Side-chain replacements in an antibody Fv directed at an AsnC/Lrp domain

The target was the transcription regulator AsnC/Lrp ligand binding domain-containing protein from Thermofilaceae.

Target sequence: MSEKITVYILVNTQVGKEDEVLKAIRSMEFVEEAYVVYGEFDIIAKLKLPALELLEQAVSNIRKMGGVTKTSTLITSSR

Starting heavy (HC) and light (LC) variable domains, each numbered sequentially: VH: EVQLVQSGAEVKKPGSSVKVSCKASGYTFLSPRSHWVRQAPGQGLEWIGYIDLKVGEPKYAQKFQGRVTLTSDKSTSTAYMELSSLRSEDTAVYYCAREHPGEPFLAVWGQGTTVTVSS VL: DIQMTQSPSSLSASVGDRVTITCRASEHISIVVSWYQQKPGKVPKLLIYNAKYLEEGVPSRFSGSGSGTDFTLTISSLQPEDVATYYCQHYLNLPRTFGQGTRLEIK

A model of the two together, with the target as the first chain:
């Protein structure tokens, strides 16, 4: 049975780019769900990764999207 | 158990279009991505694209961009692939396939639809 | 685009033999490789996912290994019903490219 690593990526966007960025994030591999949110960040994305080494590429891909200004990554504990 | 049932074989002339359907039955709401793959006679598997049935958003391999249109009908759990401007090299078996939930690999395959393009 | 190159293109082996088929990615893809079996006249069937995990119902004589760019599908003791073409596919990103296939036959 494959064991997955759950990661949350918090994303800030330029004003008015939230829906564009959300759509792009939702189309990425390993993204289980993503939402526009209120608060310090504009978008939260939940990823299920088959290997931790895939996280760097996922973060890089989000940061390259037009309208993304900041990302913050939370790697879940096994607890 | 998930089954994918595709529409029947098609014989088409060059320059025409074909539309293939793929209907899911059983436990299909866990992954909304419906993929399309083709296989020319004696050849390997070629990925065409997918459509997300939940939001209706397609993604295409570059080779097919502009000639293929993926659509869906969420109410009937049916995905469609339309290929236009058909050529003889489009002769192939066209498969639909679905992912396991949260897994981007192709767990369930339809029976295939043979499309023959000849003059 | 990421290319997947399989080796060999075809092979012939005897029942009971250990069979090894390889797949090489043109760039690092971690473990995100699946293997498919297509028996003559049949639709493709998923065998292995995430490089090494067996899909439910797949016989234990099948195994997978590899990470990065080099991946292997192994049949520990070849059976007559294993006559098929085997394909690898990556799913790191789009397009989801398949290898060209390896045709396996019984001597």

All structures and binding outcomes here came from computation, and none was measured.

The first candidate, HC Y50F, was predicted to strengthen binding. Both rings only grazed target S27, so losing the hydroxyl changed little locally. Nearby, HC R33 gained a hydrogen bond to the target R26 backbone and HC K59 settled against target S27, which may explain the benefit. Less helpfully, HC G102 lost its backbone hydrogen bond to target K4, and HC E99 came close to the like-charged target E29. This design became the baseline, the running best against which candidates were compared.

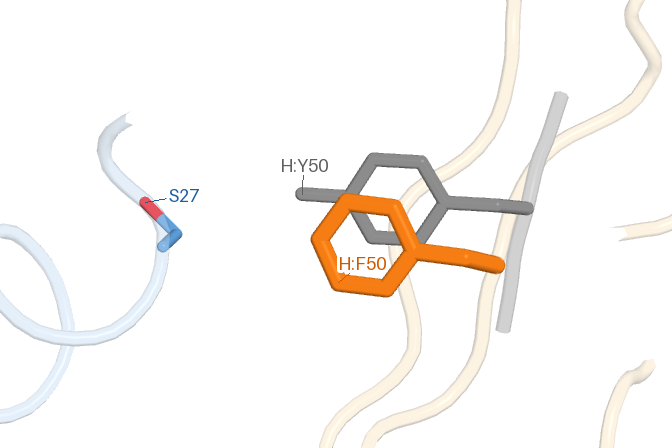
HC Y50F beside target S27, with the old side chain gray, the new one orange and target residues blue. Only one of the repeated predictions is pictured each time, with dashes for its possible hydrogen bonds; the text follows the consensus of the predictions, so the two can differ.

With LC S30T, the modelled interaction got much weaker. The serine, in CDR-L1, had hydrogen-bonded to target E53 and lain against E53 and L54 of that helix. Threonine kept the packing but lost the bond, perhaps because its extra methyl group turned the hydroxyl away. Serine stayed.

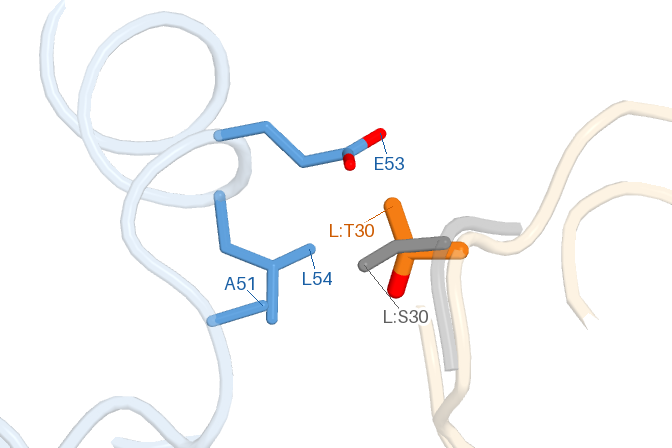
LC S30T with target A51, E53 and L54.

HC R33Y was far less likely to bind, by the model. This CDR-H1 arginine had formed a salt bridge with target E29 and hydrogen bonds to the backbone of target R26 and M28. The variant could not be placed reliably, so its contacts were unknown, but tyrosine lacks both arginine's charge and its fan of hydrogen-bond donors. The baseline stood.

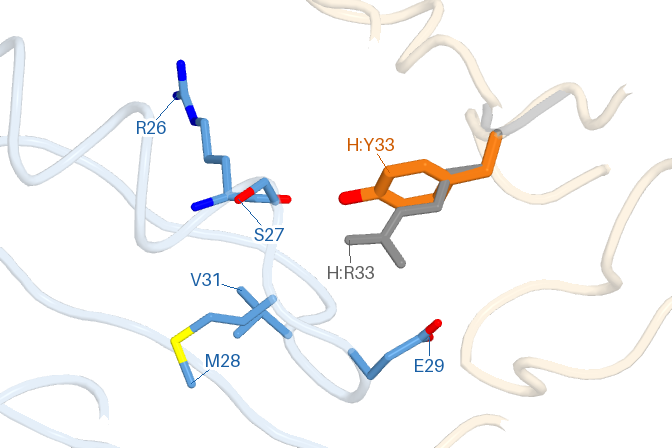
HC R33Y laid onto the earlier design's pose, with target R26, S27, M28, E29 and V31.

Predicted binding was also much weaker for LC S30Y/Y91L, which was dropped. It removed the serine that bonded to target E53 and the CDR-L3 ring that rested on target F30. No dependable structure emerged, and either replacement could have been responsible.

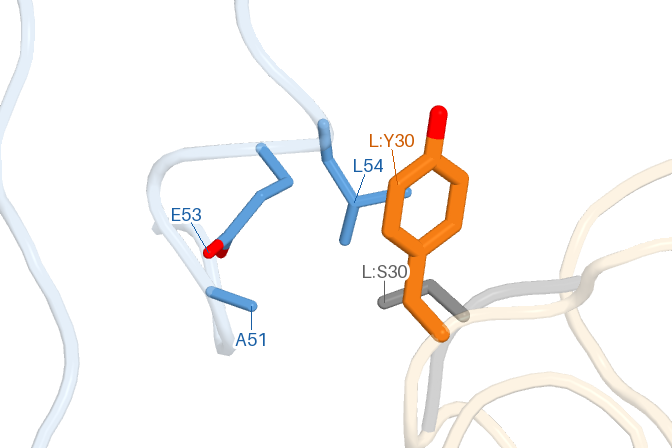
LC S30Y with target A51, E53 and L54.

HC E57W with LC Y53T was computed to be unfavorable. Tryptophan lay against target K23 and R26 but gave up the glutamate's salt bridge to K23. Threonine hardly reached target M1 and S2, which the tyrosine had covered. Either loss might have outweighed the restored bond from HC G102 to target K4, and neither replacement was kept.

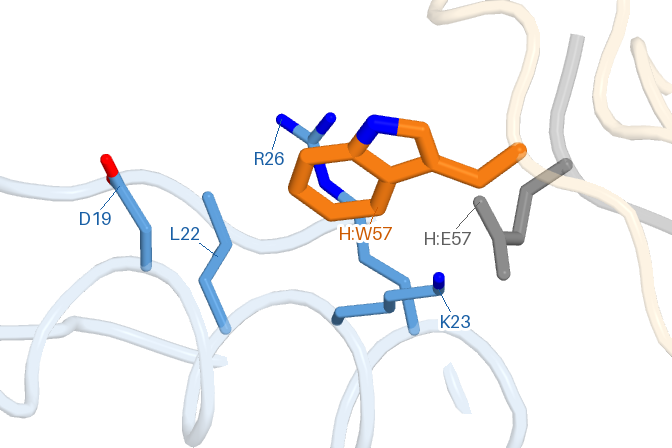
HC E57W with target D19, L22, K23 and R26.

LC V32I/L94Y was predicted to weaken binding greatly, although both side chains gained contacts. Isoleucine extended the valine's packing on target F30 to P50 and L54. Tyrosine packed against and hydrogen-bonded to target E29, which the leucine had only brushed. However, HC R33 lost its bonds to the target R26 and M28 backbone, and HC K59 left target S27. The added bulk may have displaced the heavy chain, and the pair was set aside.

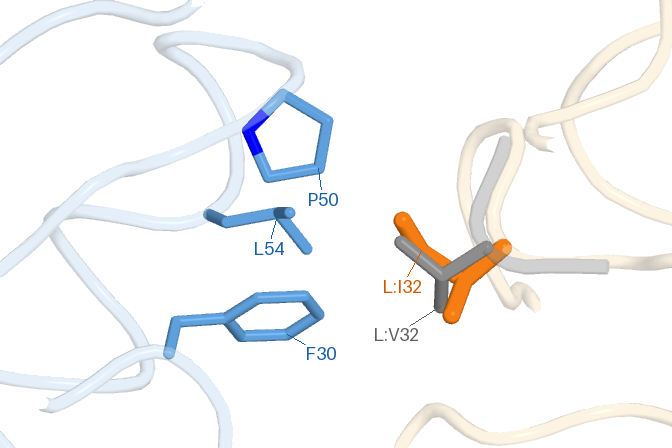
LC V32I with target F30, P50 and L54.

For HC P104S with LC R96L, the modelled interaction became far weaker. Serine traded the proline's packing on target F30 for a hydrogen bond to target E29. Leucine abolished the LC R96 salt bridge to that glutamate and made no lasting contact, while HC R33 again lost its backbone bonds. A neutral hydroxyl was probably a poor substitute for the charge, though the two effects were not separated. The baseline was unchanged.

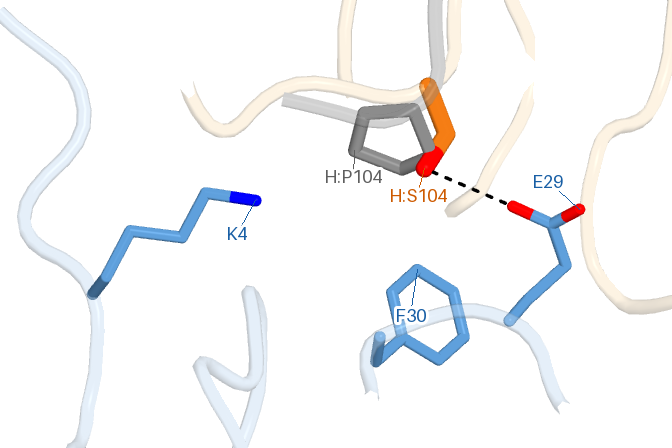
HC P104S with target K4, E29 and F30.

HC R33F was computed to be strongly unfavorable and was discarded. Its position on the target was uncertain, but phenylalanine has no side-chain donors for target E29 or the neighboring backbone. As with tyrosine, a ring apparently could not serve this polar site.

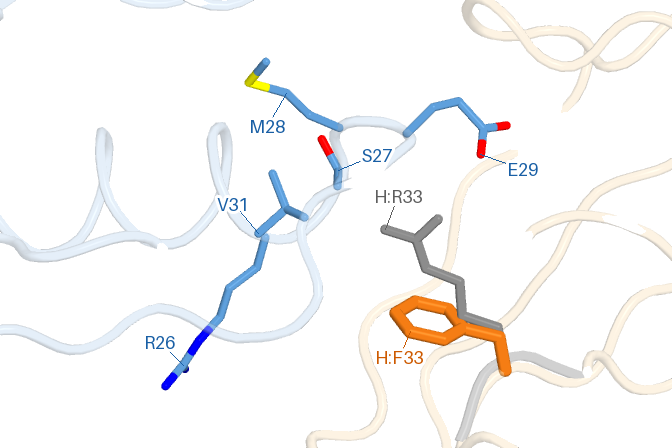
HC R33F laid onto the earlier design's pose, with target R26, S27, M28, E29 and V31.

LC N50Y/Y91F was less likely to bind, by the model. The CDR-L2 asparagine had hydrogen-bonded to target S2 and touched P50, whereas tyrosine packed on target S2, K4 and P50 without that bond. Phenylalanine at LC 91 still met target F30. The lost bond was the more obvious suspect, although it was not tested alone, and neither replacement was retained.

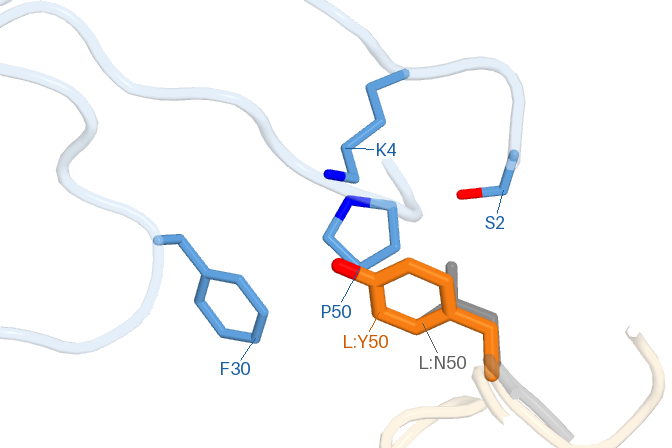
LC N50Y with target S2, K4, F30 and P50.

HC R33T together with LC S30R made predicted binding much weaker and left the baseline in place. The model gave no trustworthy arrangement of the complex. Threonine was presumably too short to reach the target E29 region as arginine had, and the serine that bonded to target E53 was gone too. Both positions had already proved sensitive individually.

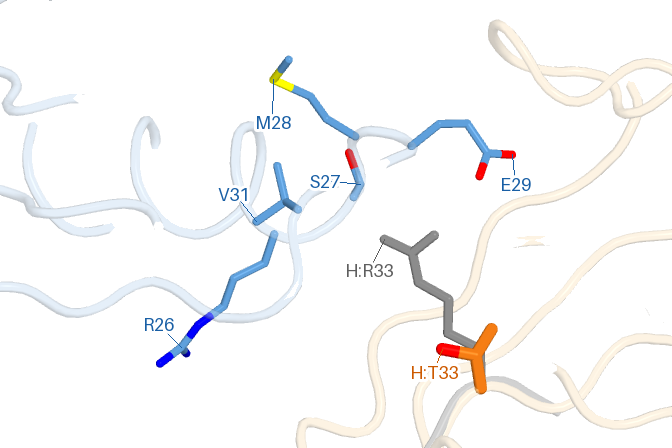
HC R33T laid onto the earlier design's pose, with target R26, S27, M28, E29 and V31.

HC V55G/P104Q left predicted binding about the same. Glycine gave up the valine's packing on target R26 and only skimmed K23, while glutamine stayed on target F30 as proline had. LC Y91 lost contact with F30, but backbone hydrogen bonds appeared between HC K54 and target R26, HC E57 and target S27, and LC L92 and target Q57. Gains and losses seemed to cancel, and the pair was not adopted.

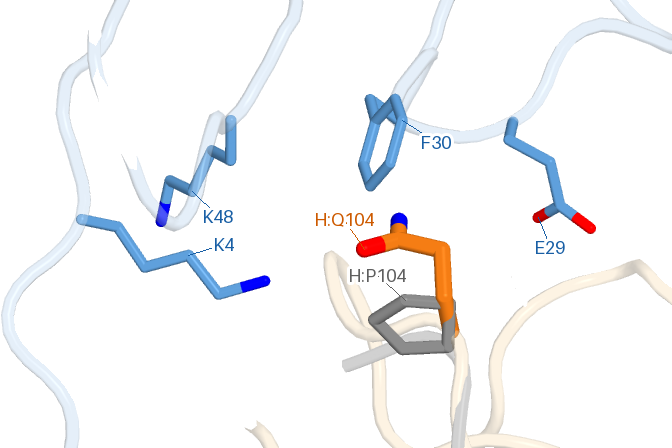
HC P104Q with target K4, E29, F30 and K48.

With HC P101K/P104A, both in CDR-H3, the modelled interaction got stronger. Lysine reached target E32, where the proline had made no persistent contact, and alanine preserved the packing on target F30. The lysine formed no salt bridge, although its charge may have suited the acidic surroundings. Removing two prolines may also have let the loop settle better. The credit could not be divided, and both entered the baseline.

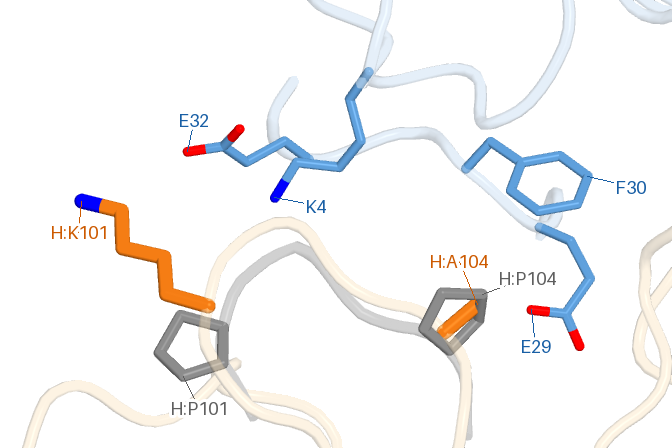
HC P101K/P104A with target K4, E29, F30 and E32.

HC L53P with LC R96L was predicted to weaken binding sharply. Neither residue at HC 53 held any steady contact with the target, but the LC replacement again removed the salt bridge to target E29. HC R33 lost its backbone bonds and HC K54 its hydrogen bond to target Y35, against a new backbone bond between HC K101 and target K4. The proline may also have distorted CDR-H2. Neither was carried forward.

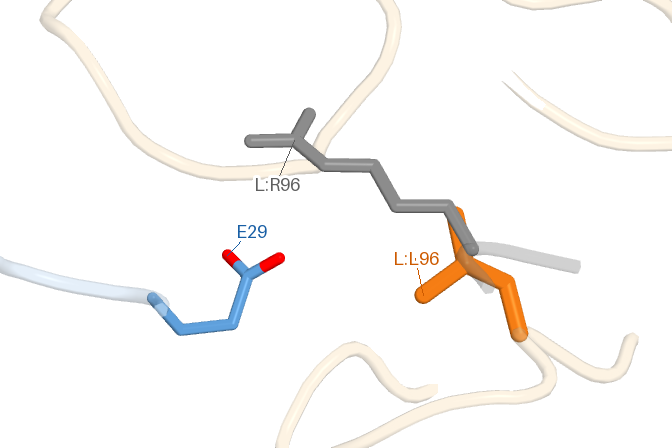
LC R96L, from the candidate also carrying HC L53P, with target E29.

LC R96L alone was far less likely to bind, by the model, and was rejected. No reliable binding mode was found. This replacement was therefore damaging enough by itself, most plausibly because leucine left target E29 without one of its charged partners.

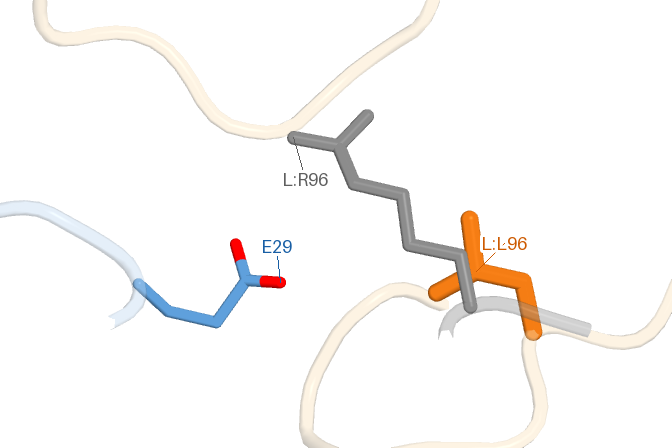
LC R96L with target E29.

HC K59E combined with LC R96L was computed to be highly unfavorable, again with no credible placement. The lysine had rested on target S27, and reversing its charge while removing the arginine made the binder more negative near target E29. Since LC R96L was so costly alone, little could be learned about HC K59E. The baseline remained.

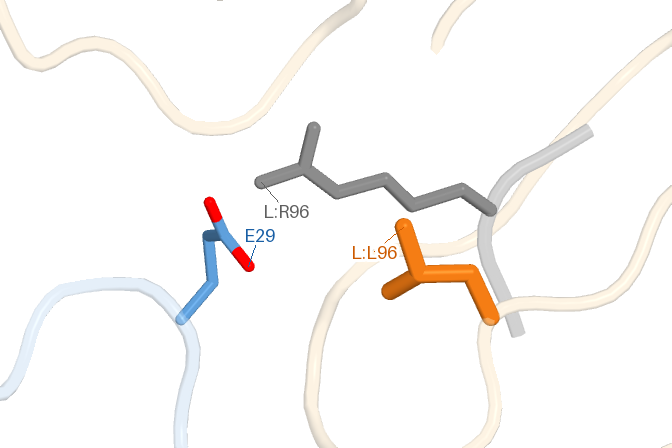
LC R96L, from the candidate also carrying HC K59E, with target E29.

Predicted binding was stronger with HC E99R/H100R. The CDR-H3 glutamate had sat close to target E29, like charge against like. Arginine there formed a salt bridge with E29 and a hydrogen bond to its backbone, while HC R33 gave up its own salt bridge to that residue. Neither histidine nor arginine at HC 100 engaged the target consistently. Turning repulsion into attraction was the likeliest explanation, though HC E99R was not tested alone. Both replacements joined the baseline.

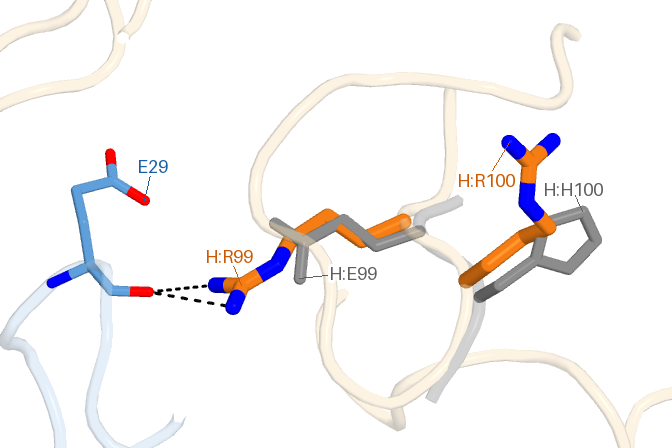
HC E99R/H100R with target E29.

HC K59R made essentially no difference to the modelled interaction. Arginine kept the lysine's packing on target S27 and added a hydrogen bond to the target K23 backbone. The contacts did not explain why this brought no gain, and lysine was retained.

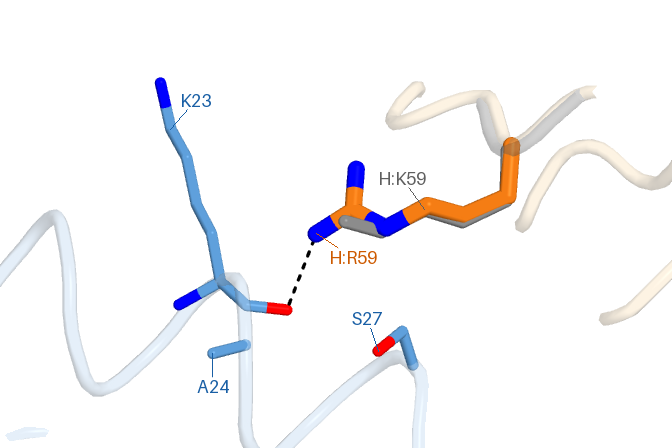
HC K59R with target K23, A24 and S27.

The best design overall carried HC Y50F/E99R/H100R/P101K/P104A and the original LC. It had a confidently modelled interface and much stronger predicted binding than the starting design.

Final sequences: VH: EVQLVQSGAEVKKPGSSVKVSCKASGYTFLSPRSHWVRQAPGQGLEWIGFIDLKVGEPKYAQKFQGRVTLTSDKSTSTAYMELSSLRSEDTAVYYCARRRKGEAFLAVWGQGTTVTVSS VL: DIQMTQSPSSLSASVGDRVTITCRASEHISIVVSWYQQKPGKVPKLLIYNAKYLEEGVPSRFSGSGSGTDFTLTISSLQPEDVATYYCQHYLNLPRTFGQGTRLEIK

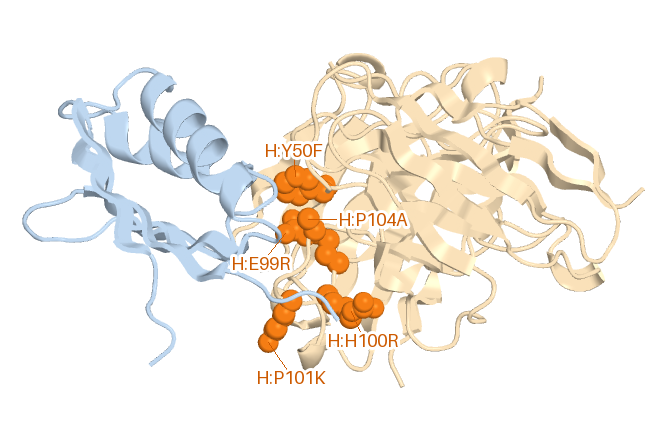
The final complex, with the target pale blue, the binder pale orange and side chains that differ from the start as orange spheres.

The predictions favor a binder that meets target E29 with positive charge, from arginines at LC 96 and HC 99, and keeps acidic side chains away from it. They also favor arginine at HC 33, which in the final model hydrogen-bonded to the backbone of target R26, M28 and V31. Beside this polar center, target F30 was covered by LC V32, LC Y91 and HC 104, where proline, alanine and glutamine all made contact. Phenylalanine was preferred to tyrosine at HC 50, against target S27.

Around the rim, the predictions favor serine at LC 30 for target E53 and, less certainly, asparagine at LC 50 for target S2, tyrosine at LC 53 for the target N-terminus and glutamate at HC 57 near target K23. The final model also paired HC E103 with target K4 and HC K54 with target E33, though neither position was varied. The changes to avoid are replacing HC R33 or LC R96 with neutral residues, enlarging LC S30, and adding bulk at LC 32 and 94 together. Extra contacts did not improve predicted binding when they came at the expense of these polar anchors.